The target is a MAGE domain-containing protein from Ordospora, possibly a single domain of it.

Target sequence: MDNLRTLVGEFIRIIIDKQSVSMPIRKQSIKDGLGITQKEMHMLIRQADTHLQKLGLELVGINKGRLVGIEHAEKFFIRRLKPSRMPPRIPIEDFKGIVVIFAFVILEHSCIEEKRLCNLLHNAGVMRSEEEFFQIISWAKKQGYLCTSKDNEQSIVELGWKYHCEFPGFDPRACLKAFASDTKEQS

Starting minibinder: MNKYEAATFVLAIASEFAKQSFKISPEETLELIEFIVKVIEKFADDKEVKKLAKKLKKKYKKKLKKLKK

Co-folded model of the target and the binder:
Amino acid sequence: MDNLRTLVGEFIRIIIDKQSVSMPIRKQSIKDGLGITQKEMHMLIRQADTHLQKLGLELVGINKGRLVGIEHAEKFFIRRLKPSRMPPRIPIEDFKGIVVIFAFVILEHSCIEEKRLCNLLHNAGVMRSEEEFFQIISWAKKQGYLCTSKDNEQSIVELGWKYHCEFPGFDPRACLKAFASDTKEQS
Amino acid sequence: MNKYEAATFVLAIASEFAKQSFKISPEETLELIEFIVKVIEKFADDKEVKKLAKKLKKKYKKKLKKLKK
């Protein structure tokens, strides 16, 4: 009755047609579009990822801006299977800001109070007003580079799904060690 | 956290991202490094951190000249 191969194709097509650089597709929207049960959806997700991997692609699972297993995802995105250390093309002015933000978030154990991040960026001369801070953070959240949550009435900033996709396995301690070695040899 | 450690960390992170960036031209990468040096100069009061940042800028300018040849 159900042609699983056809449903897998339609699942993938819906995501490719509707996703944008920064807009993952809701699982419920795909399920409704295919007219399938939850059980069928569960099986379909695994099969779609398997087929995508044969093409050098992968299915990415996302909840509230964070990477999760595809079985637990509320949203999906299709990207290249092999991660690249190179970011997608973005304007240099946006990249400058986001690189400094990444560094400060990582320094704070990948979890920082939004107000504290604002103070660090202000003291570092990266931004001059709360409006500039809001614009930068809002842009980064929309892109998927950051996500926020509430903890004890405090807004907490974390690295988002897109950071983890684009910079997998980035080791800041190894980077720091290599940097120190390079500078000593120049004398 | 110590300002020297934070500034050195930011500089190292930015240098690694600049090296890894395929979508940023060598000229844009130099611009990024110059921006990070300005951030370090405002953020850190430590003379040795500023010296390290200037060495990085000089090193990358040298690499940029090689690429133009």
């Amino acid at each position: 009755m159900d042609n699983l191969r056809t449903l897998v194709g339609e699942f993938i097509r819906i995501i490719i047609d509707k996703q944008s650089v920064s807009m993952p597709i809701r699982k419920q929207s795909i399920k409704d579009g295919l007219g399938i049960t939850q059980k069928e959806m569960h099986m379909l997700i695994r099969q779609a990822d398997t087929h995508l991997q044969k093409l050098g692609l992968e299915l990415v699972g996302i909840n509230k801006g964070r990477l999760v297993g595809i079985e637990h995802a509320e949203k999906f995105f299709i990207r290249r299977l092999k991660p690249s250390r190179m970011p997608p093309r973005i304007p240099i002015e946006d990249f400058k800001g986001i690189v400094v933000i990444f560094a400060f978030v990582i320094l704070e154990h990948s979890c920082i109070e939004e107000k504290r991040l604002c103070n660090l960026l202000h003291n570092a001369g990266v931004m001059r007003s709360e409006e500039e801070f809001f614009q930068i953070i809002s842009w980064a959240k929309k892109q998927g580079y950051l996500c926020t949550s509430k903890d004890n009435e405090q807004s907490i900033v974390e690295l988002g799904w897109k950071y983890h996709c684009e910079f997998p396995g980035f080791d800041p301690r190894a980077c720091l060690k290599a940097f120190a070695s390079d500078t000593k040899e120049q004398s | 956290m110590n300002k020297y450690e934070a500034a050195t960390f930011v500089l190292a992170i930015a240098s690694e991202f600049a090296k890894q960036s395929f979508k940023i031209s060598p000229e844009e990468t130099l611009e990024l490094i110059e921006f990070i040096v300005k951030v370090i100069e405002k953020f850190a009061d430590d003379k040795e951190v500023k010296k390290l940042a200037k060495k990085l800028k000089k090193k990358y300018k040298k690499k940029l000249k090689k690429l133009k040849k």

All structures and binding effects described here are computed rather than measured, and may be mistaken.

According to the prediction, the F22Y+K23W mutant binds the target better than the starting design. Both substitutions lie in the binder loop after helix 1. Tyr22 rests on target Arg85, whereas Phe22 rested on Met86. Lys23 lay along target Pro87, Pro88 and Arg89; Trp23 keeps Pro87 and reaches Phe95. A broad indole plausibly suits these proline and aromatic surfaces, although neither substitution is tested alone. Both are kept, and this mutant becomes the incumbent, the best design so far.

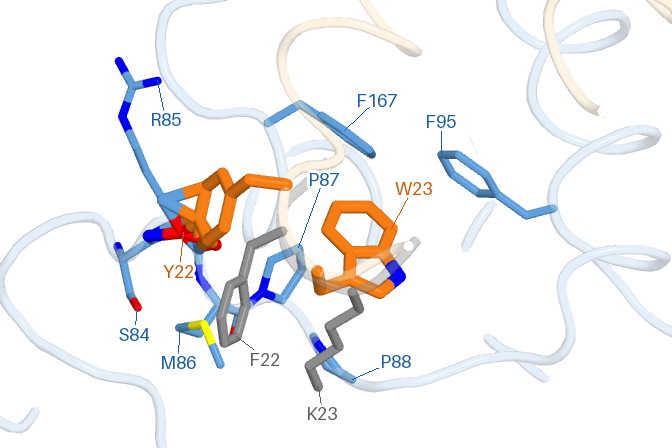
F22Y and K23W near target Arg85, Met86, Pro87 and Phe95, with old side chains in gray, new ones in orange and target residues in blue. Here and below, any dashes link polar atoms that lie close in one sampled model; the text goes by what most predictions agree on, which may be fewer bonds.

Given A6L+L56I, the mutant is expected to fall far short of the incumbent in binding. In the incumbent, Ala6 on helix 1 sits against target Leu107, and Leu56 on helix 3 grazes target Phe179. The mutant cannot be placed reliably on the target. Leucine may crowd the space at position 6, or β-branched isoleucine may disturb helix 3.

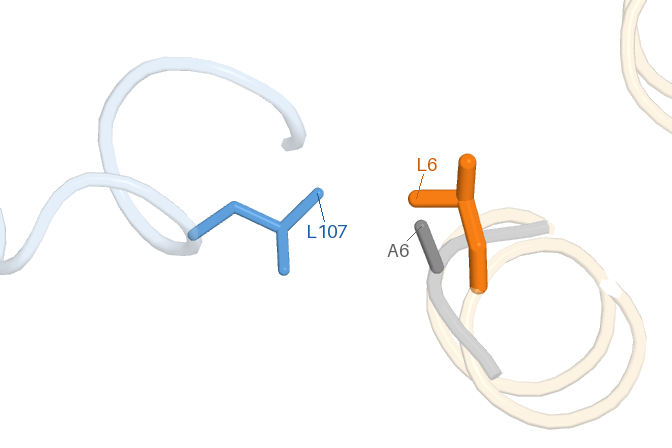
A6L beside target Leu107.

F9Y+L52Y: a much worse predicted binder. Phe9 on helix 1 nestles among target Ile106, Leu107, Pro172 and Leu176, while Leu52 on helix 3 meets target Thr183. No dependable complex emerges. Burying a hydroxyl in the nonpolar site around position 9 could be costly, but the added bulk at 52 may also contribute.

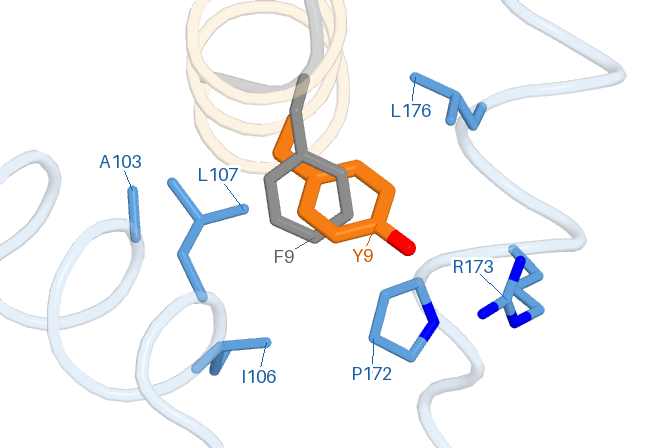
F9Y among target Ala103, Ile106, Leu107, Pro172 and Leu176.

The prediction has I13F+F17M binding better than the incumbent. On helix 1, Ile13 touched target Ala103, Phe170 and Pro172; Phe13 gives up Pro172 but adds Val99, Phe102 and Ile106. One turn along, Met17 retains the contacts of Phe17 with target Val99, Phe102, Phe167 and Phe170, losing Ile106 and Tyr163 and gaining Phe95. Moving the ring and pairing it with a flexible neighbor may fill this hydrophobic surface more snugly. Binder Lys19 also gains a salt bridge to target Asp182. Both substitutions are carried forward.

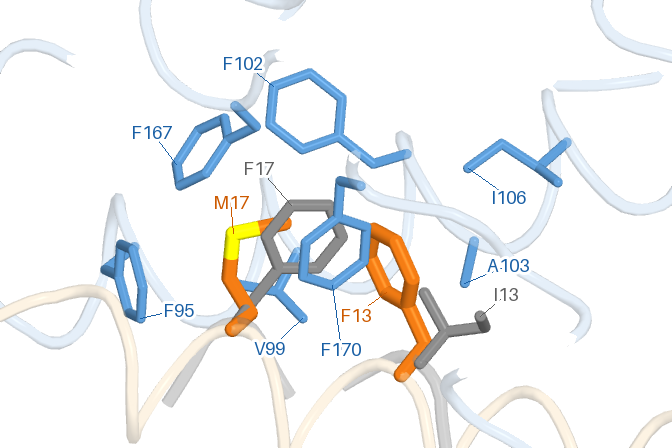
I13F and F17M against target Phe95, Val99, Phe102, Ile106, Phe167 and Phe170.

With M1F+F9Y+A12D+E16I, binding is expected to drop far below that of the incumbent, and no credible binding mode is found. Binder Met1 and Phe9 had shared target Leu107, Ala12 had faced Cys175, Leu176 and Phe179, and Glu16 had lain on Phe170 and Cys175. A hydroxyl at 9 and a carboxylate at 12 both appear ill suited to such nonpolar surroundings, though the four effects cannot be separated.

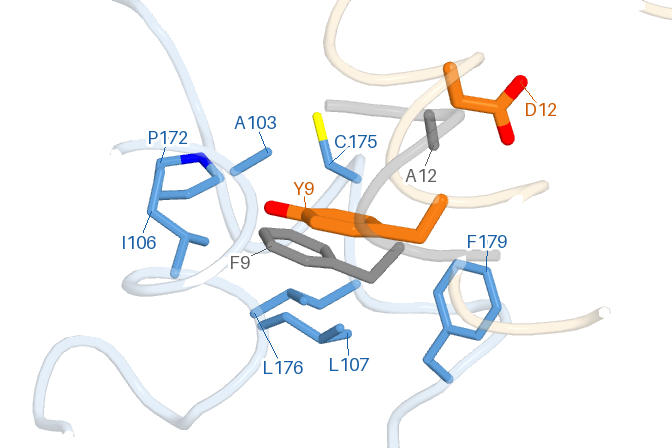
F9Y and A12D near target Ile106, Leu107, Cys175, Leu176 and Phe179.

Q20R+S21A+I24L+K42N: a better predicted binder. At the end of helix 1, Gln20 leaned on target Phe170, whereas Arg20 hydrogen-bonds to the backbone of Pro168. In the following loop, Ala21 settles against target Phe95, which Ser21 only brushed, and Leu24 keeps the Ile92 and Phe95 contacts of Ile24. On helix 2, Asn42 stays on target Ala124 and adds a hydrogen bond to its backbone. Binder Trp23 likewise gains one to the backbone of target Ile90. Polar anchors around a nonpolar core may account for the gain, and all four substitutions join the incumbent.

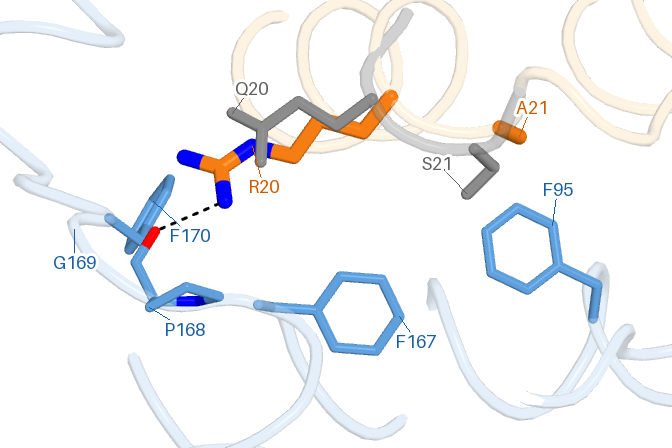
Q20R and S21A near target Phe95, Pro168 and Phe170.

In the prediction, F9N+A12E binds far worse than the incumbent. Asn9 holds none of the contacts that Phe9 made with target Ala103, Ile106, Leu107, Phe170, Pro172 and Leu176. Glu12 keeps target Leu176 but loses Cys175 and Phe179, and the polar links from binder Lys19 and Arg20 also vanish. Polar side chains on this face probably loosen helix 1 from its hydrophobic bed.

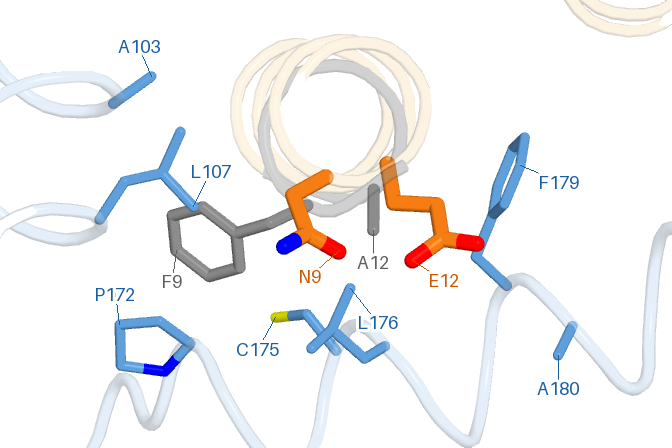
F9N and A12E near target Leu107, Pro172, Cys175, Leu176 and Phe179.

Given M1W+F9T+L52H+K55H, the mutant is expected to fall short of the incumbent in binding. Trp1 keeps target Leu107, adds Leu120 and hydrogen-bonds to Glu108. On helix 3, His52 stays on target Phe179 while trading Thr183 for Asp182, and His55 hydrogen-bonds to Gln186, which Lys55 scarcely reached. Thr9, however, retains only target Leu107 from the site that Phe9 filled. The new peripheral contacts apparently fail to repay the loss of that ring.

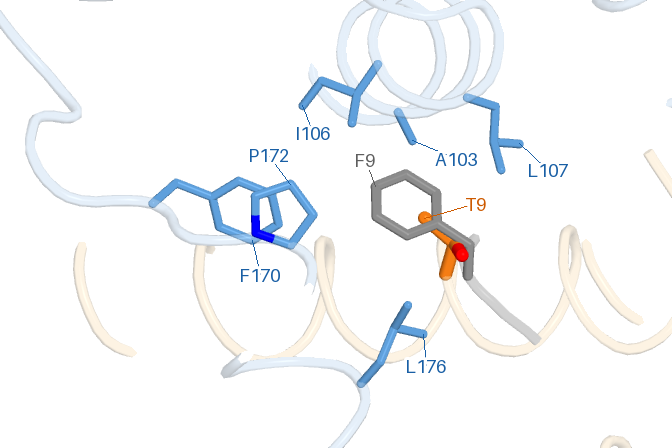
F9T among target Ala103, Ile106, Leu107, Phe170, Pro172 and Leu176.

F13V+T29K+F35K+L64A: a worse predicted binder. Val13 keeps target Ala103 and Phe170 but no longer reaches Val99, Phe102 or Ile106. On helix 2, Phe35 covered target Lys96, Val100 and Val126; Lys35 meets only Lys96, a like charge. Binder positions 29 and 64 have no lasting target contact before or after. Lost nonpolar packing at 13 or 35 could explain the decline, as could an effect on the binder's fold.

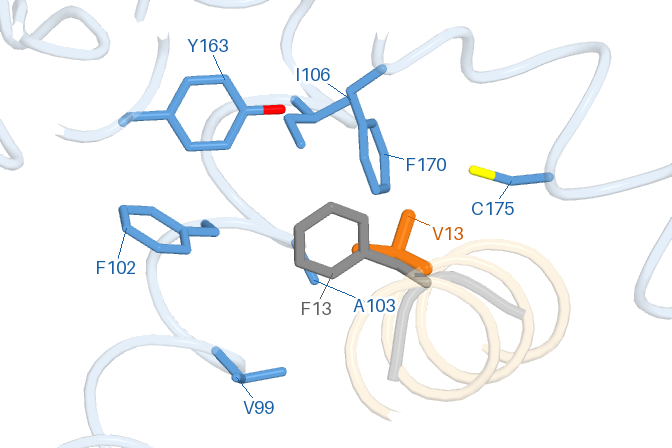
F13V near target Val99, Phe102, Ala103, Ile106 and Phe170.

According to the prediction, L11Q+M17F binds far worse than the incumbent. Gln11 on helix 1 loses the contact of Leu11 with target Phe179. Phe17 keeps target Phe95, Val99 and Phe167 and adds Phe102 and Phe170, yet binder Phe9 and Ser15 each give up a contact and the Lys19 salt bridge breaks. Phenylalanine was accommodated at 17 alongside Ile13, so it may now compete with Phe13 for room. The contacts alone do not explain so large a drop.

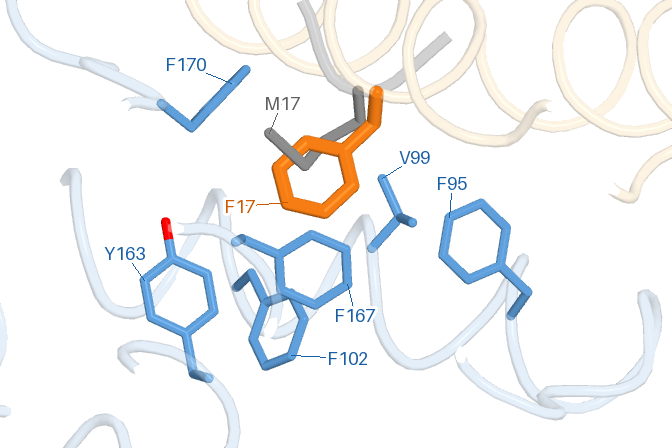
M17F among target Phe95, Val99, Phe102, Phe167 and Phe170.

With F43Y+L52Q, the mutant is expected to roughly equal the incumbent in binding. Tyr43 on helix 2 packs against target Phe104 as Phe43 did, consistent with the ring being what counts. Gln52 loses target Thr183 and only skims Phe179, suggesting that this part of helix 3 contributes little. The incumbent is retained.

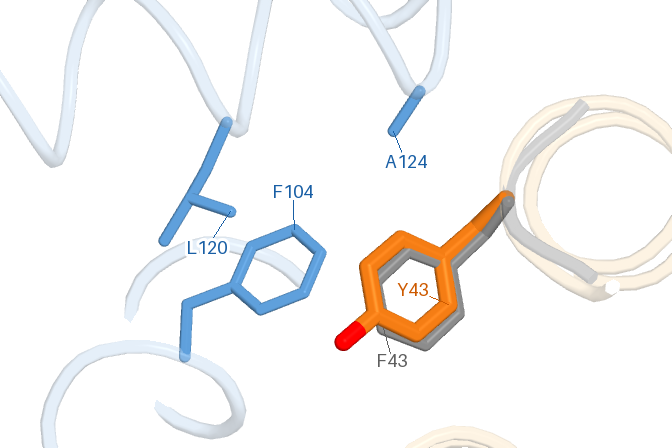
F43Y near target Phe104, Leu120 and Ala124.

A14L+F43Y: no appreciable change in predicted binding. Ala14 on helix 1 hardly reaches target Val99, whereas Leu14 contacts both Val99 and Val100. Tyr43 again holds target Phe104. Meanwhile, binder Phe9 loses target Ala103, Phe13 loses Val99, and the Arg20 hydrogen bond disappears, so the extra bulk may merely redistribute the packing. Neither substitution is kept.

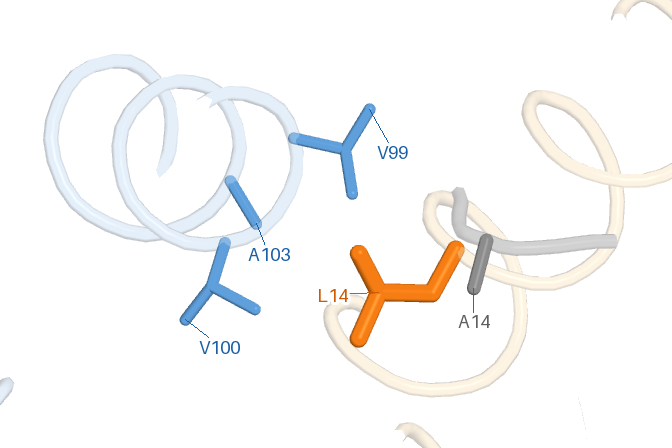
A14L near target Val99, Val100 and Ala103.

The prediction puts A14L+F35Y about level with the incumbent in binding. Tyr35 preserves the contacts of Phe35 with target Lys96, Val100 and Val126. Leu14 again gains target Val99 and Val100, while binder Phe13 and Leu32 both lose Val99, which suggests that the leucine displaces its neighbors. The incumbent stands.

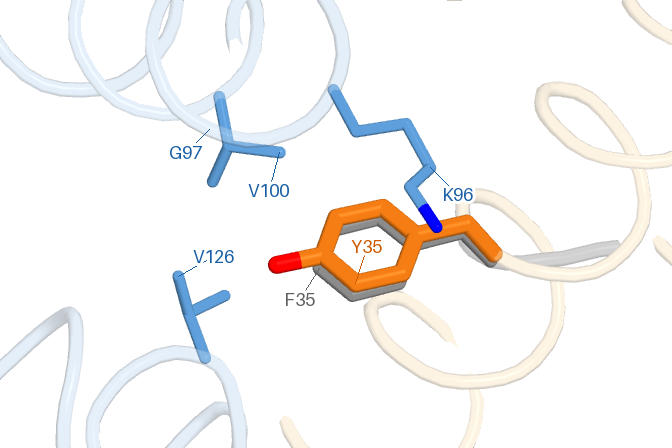
F35Y near target Lys96, Val100 and Val126.

Given V10I+K38R, the mutant is expected to match the incumbent in binding. Ile10 on helix 1 keeps the contact of Val10 with target Phe104 and extends to Leu107. Arg38 on helix 2 just brushes target Ala124, where Lys38 made no lasting contact. These conservative substitutions seem to add too little to matter and are not adopted.

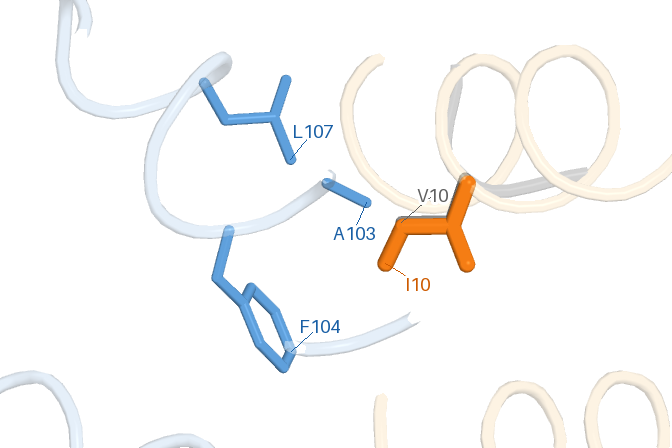
V10I near target Ala103, Phe104 and Leu107.

F35K+F43E: a much worse predicted binder, with no reliable placement on the target. The substitutions remove the helix 2 rings that covered target Lys96, Val100 and Val126 (position 35) and Phe104 (position 43). Tyrosine was tolerated at each position, so the likely problem is the exchange of aromatic surface for charge against a largely nonpolar patch.

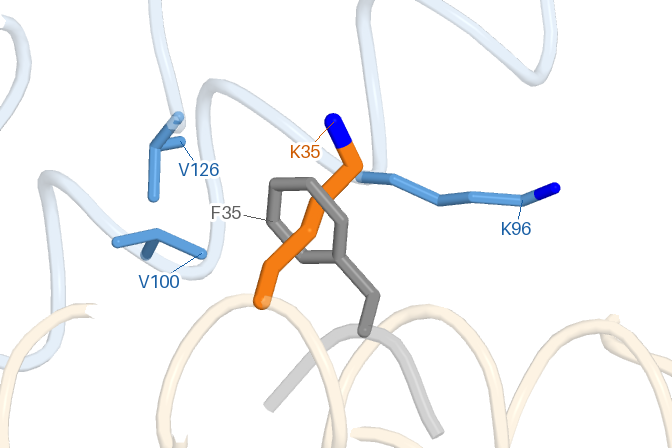
F35K near target Lys96, Val100 and Val126.

By the prediction, L11A+A12Y+E28K+K55E binds about as well as the incumbent. Ala11 loses target Phe179, and Tyr12 keeps Cys175 while exchanging Leu176 and Phe179 for Phe170. Lys28 on helix 2 lies on target Ile92 as Glu28 did, and Glu55 loses the faint contacts of Lys55. Binder Met1, Glu5 and Thr8 gain target Leu176 as Phe9 leaves it, suggesting that helix 1 adjusts. Position 12 can evidently accept a large ring here, and the lost Phe179 contact alone is unlikely to explain the earlier L11Q+M17F result. Nothing is carried forward.

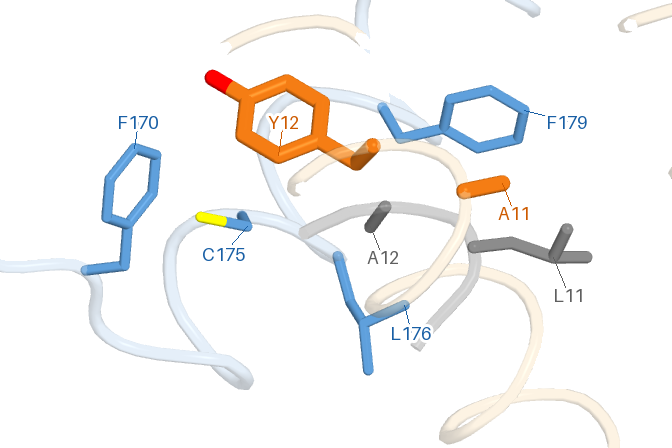
L11A and A12Y near target Phe170, Cys175, Leu176 and Phe179.

With F13V+T29K+F35Y+K69Q, the mutant is expected to bind much like the incumbent, which is retained. Val13 again loses target Val99, Phe102 and Ile106 but gains Pro172, while binder Met17 extends to target Phe102 and Tyr163, perhaps compensating. Tyr35 holds target Lys96 and Val100, though not Val126, and binder positions 29 and 69 remain off the interface. Because F13V+T29K is tolerated here, the decline with F13V+T29K+F35K+L64A more probably reflects Lys35, although Ala64 is not excluded.

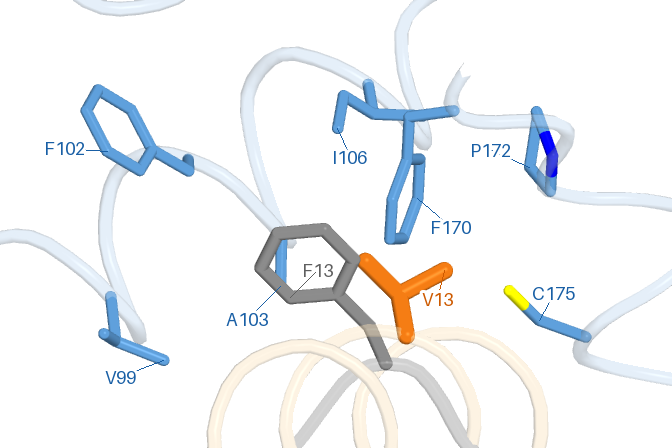
F13V near target Ala103, Phe170, Pro172 and Cys175.

The best design overall carries I13F+F17M+Q20R+S21A+F22Y+K23W+I24L+K42N. It is predicted to bind far better than the starting design, with a confidently modelled interface.

Final sequence: MNKYEAATFVLAFASEMAKRAYWLSPEETLELIEFIVKVIENFADDKEVKKLAKKLKKKYKKKLKKLKK

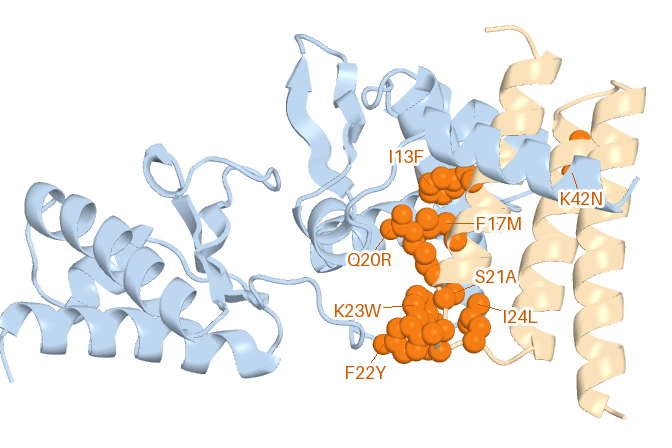
The final complex, with the target in pale blue, the binder in pale orange and side chains that differ from the start as orange spheres.

The predictions favor a binder that lays a nonpolar face of helix 1 across the target's hydrophobic surface. Phe9, set among target Ala103, Ile106, Leu107, Phe170, Pro172 and Leu176, appears central: every mutant replacing it with tyrosine, asparagine or threonine fares worse, although each also carries other substitutions. Binder positions 13 and 17 are best served by a nonpolar pair over target Val99, Phe102, Phe167 and Phe170, with methionine at 17 beside phenylalanine or valine at 13. On helix 2, the predictions favor phenylalanine or tyrosine at 35 and 43, covering target Val100 and Phe104.

Around this core, the favored combination has Tyr22 and Trp23 along the target loop from Arg85 to Ile90, Ala21 and Leu24 on target Phe95, and Arg20 and Asn42 hydrogen-bonding to the target backbone. These arrived in groups, so their individual worth is unknown. Extra bulk at binder positions 10 and 14 brings no predicted gain, and the charge at 28 and 55 seems to matter little. The predictions argue against polar groups at 9, acidic residues at 12 and charges in place of the helix 2 rings, and they suggest caution with leucine at 6, isoleucine at 56, glutamine at 11 and phenylalanine at both 13 and 17 together.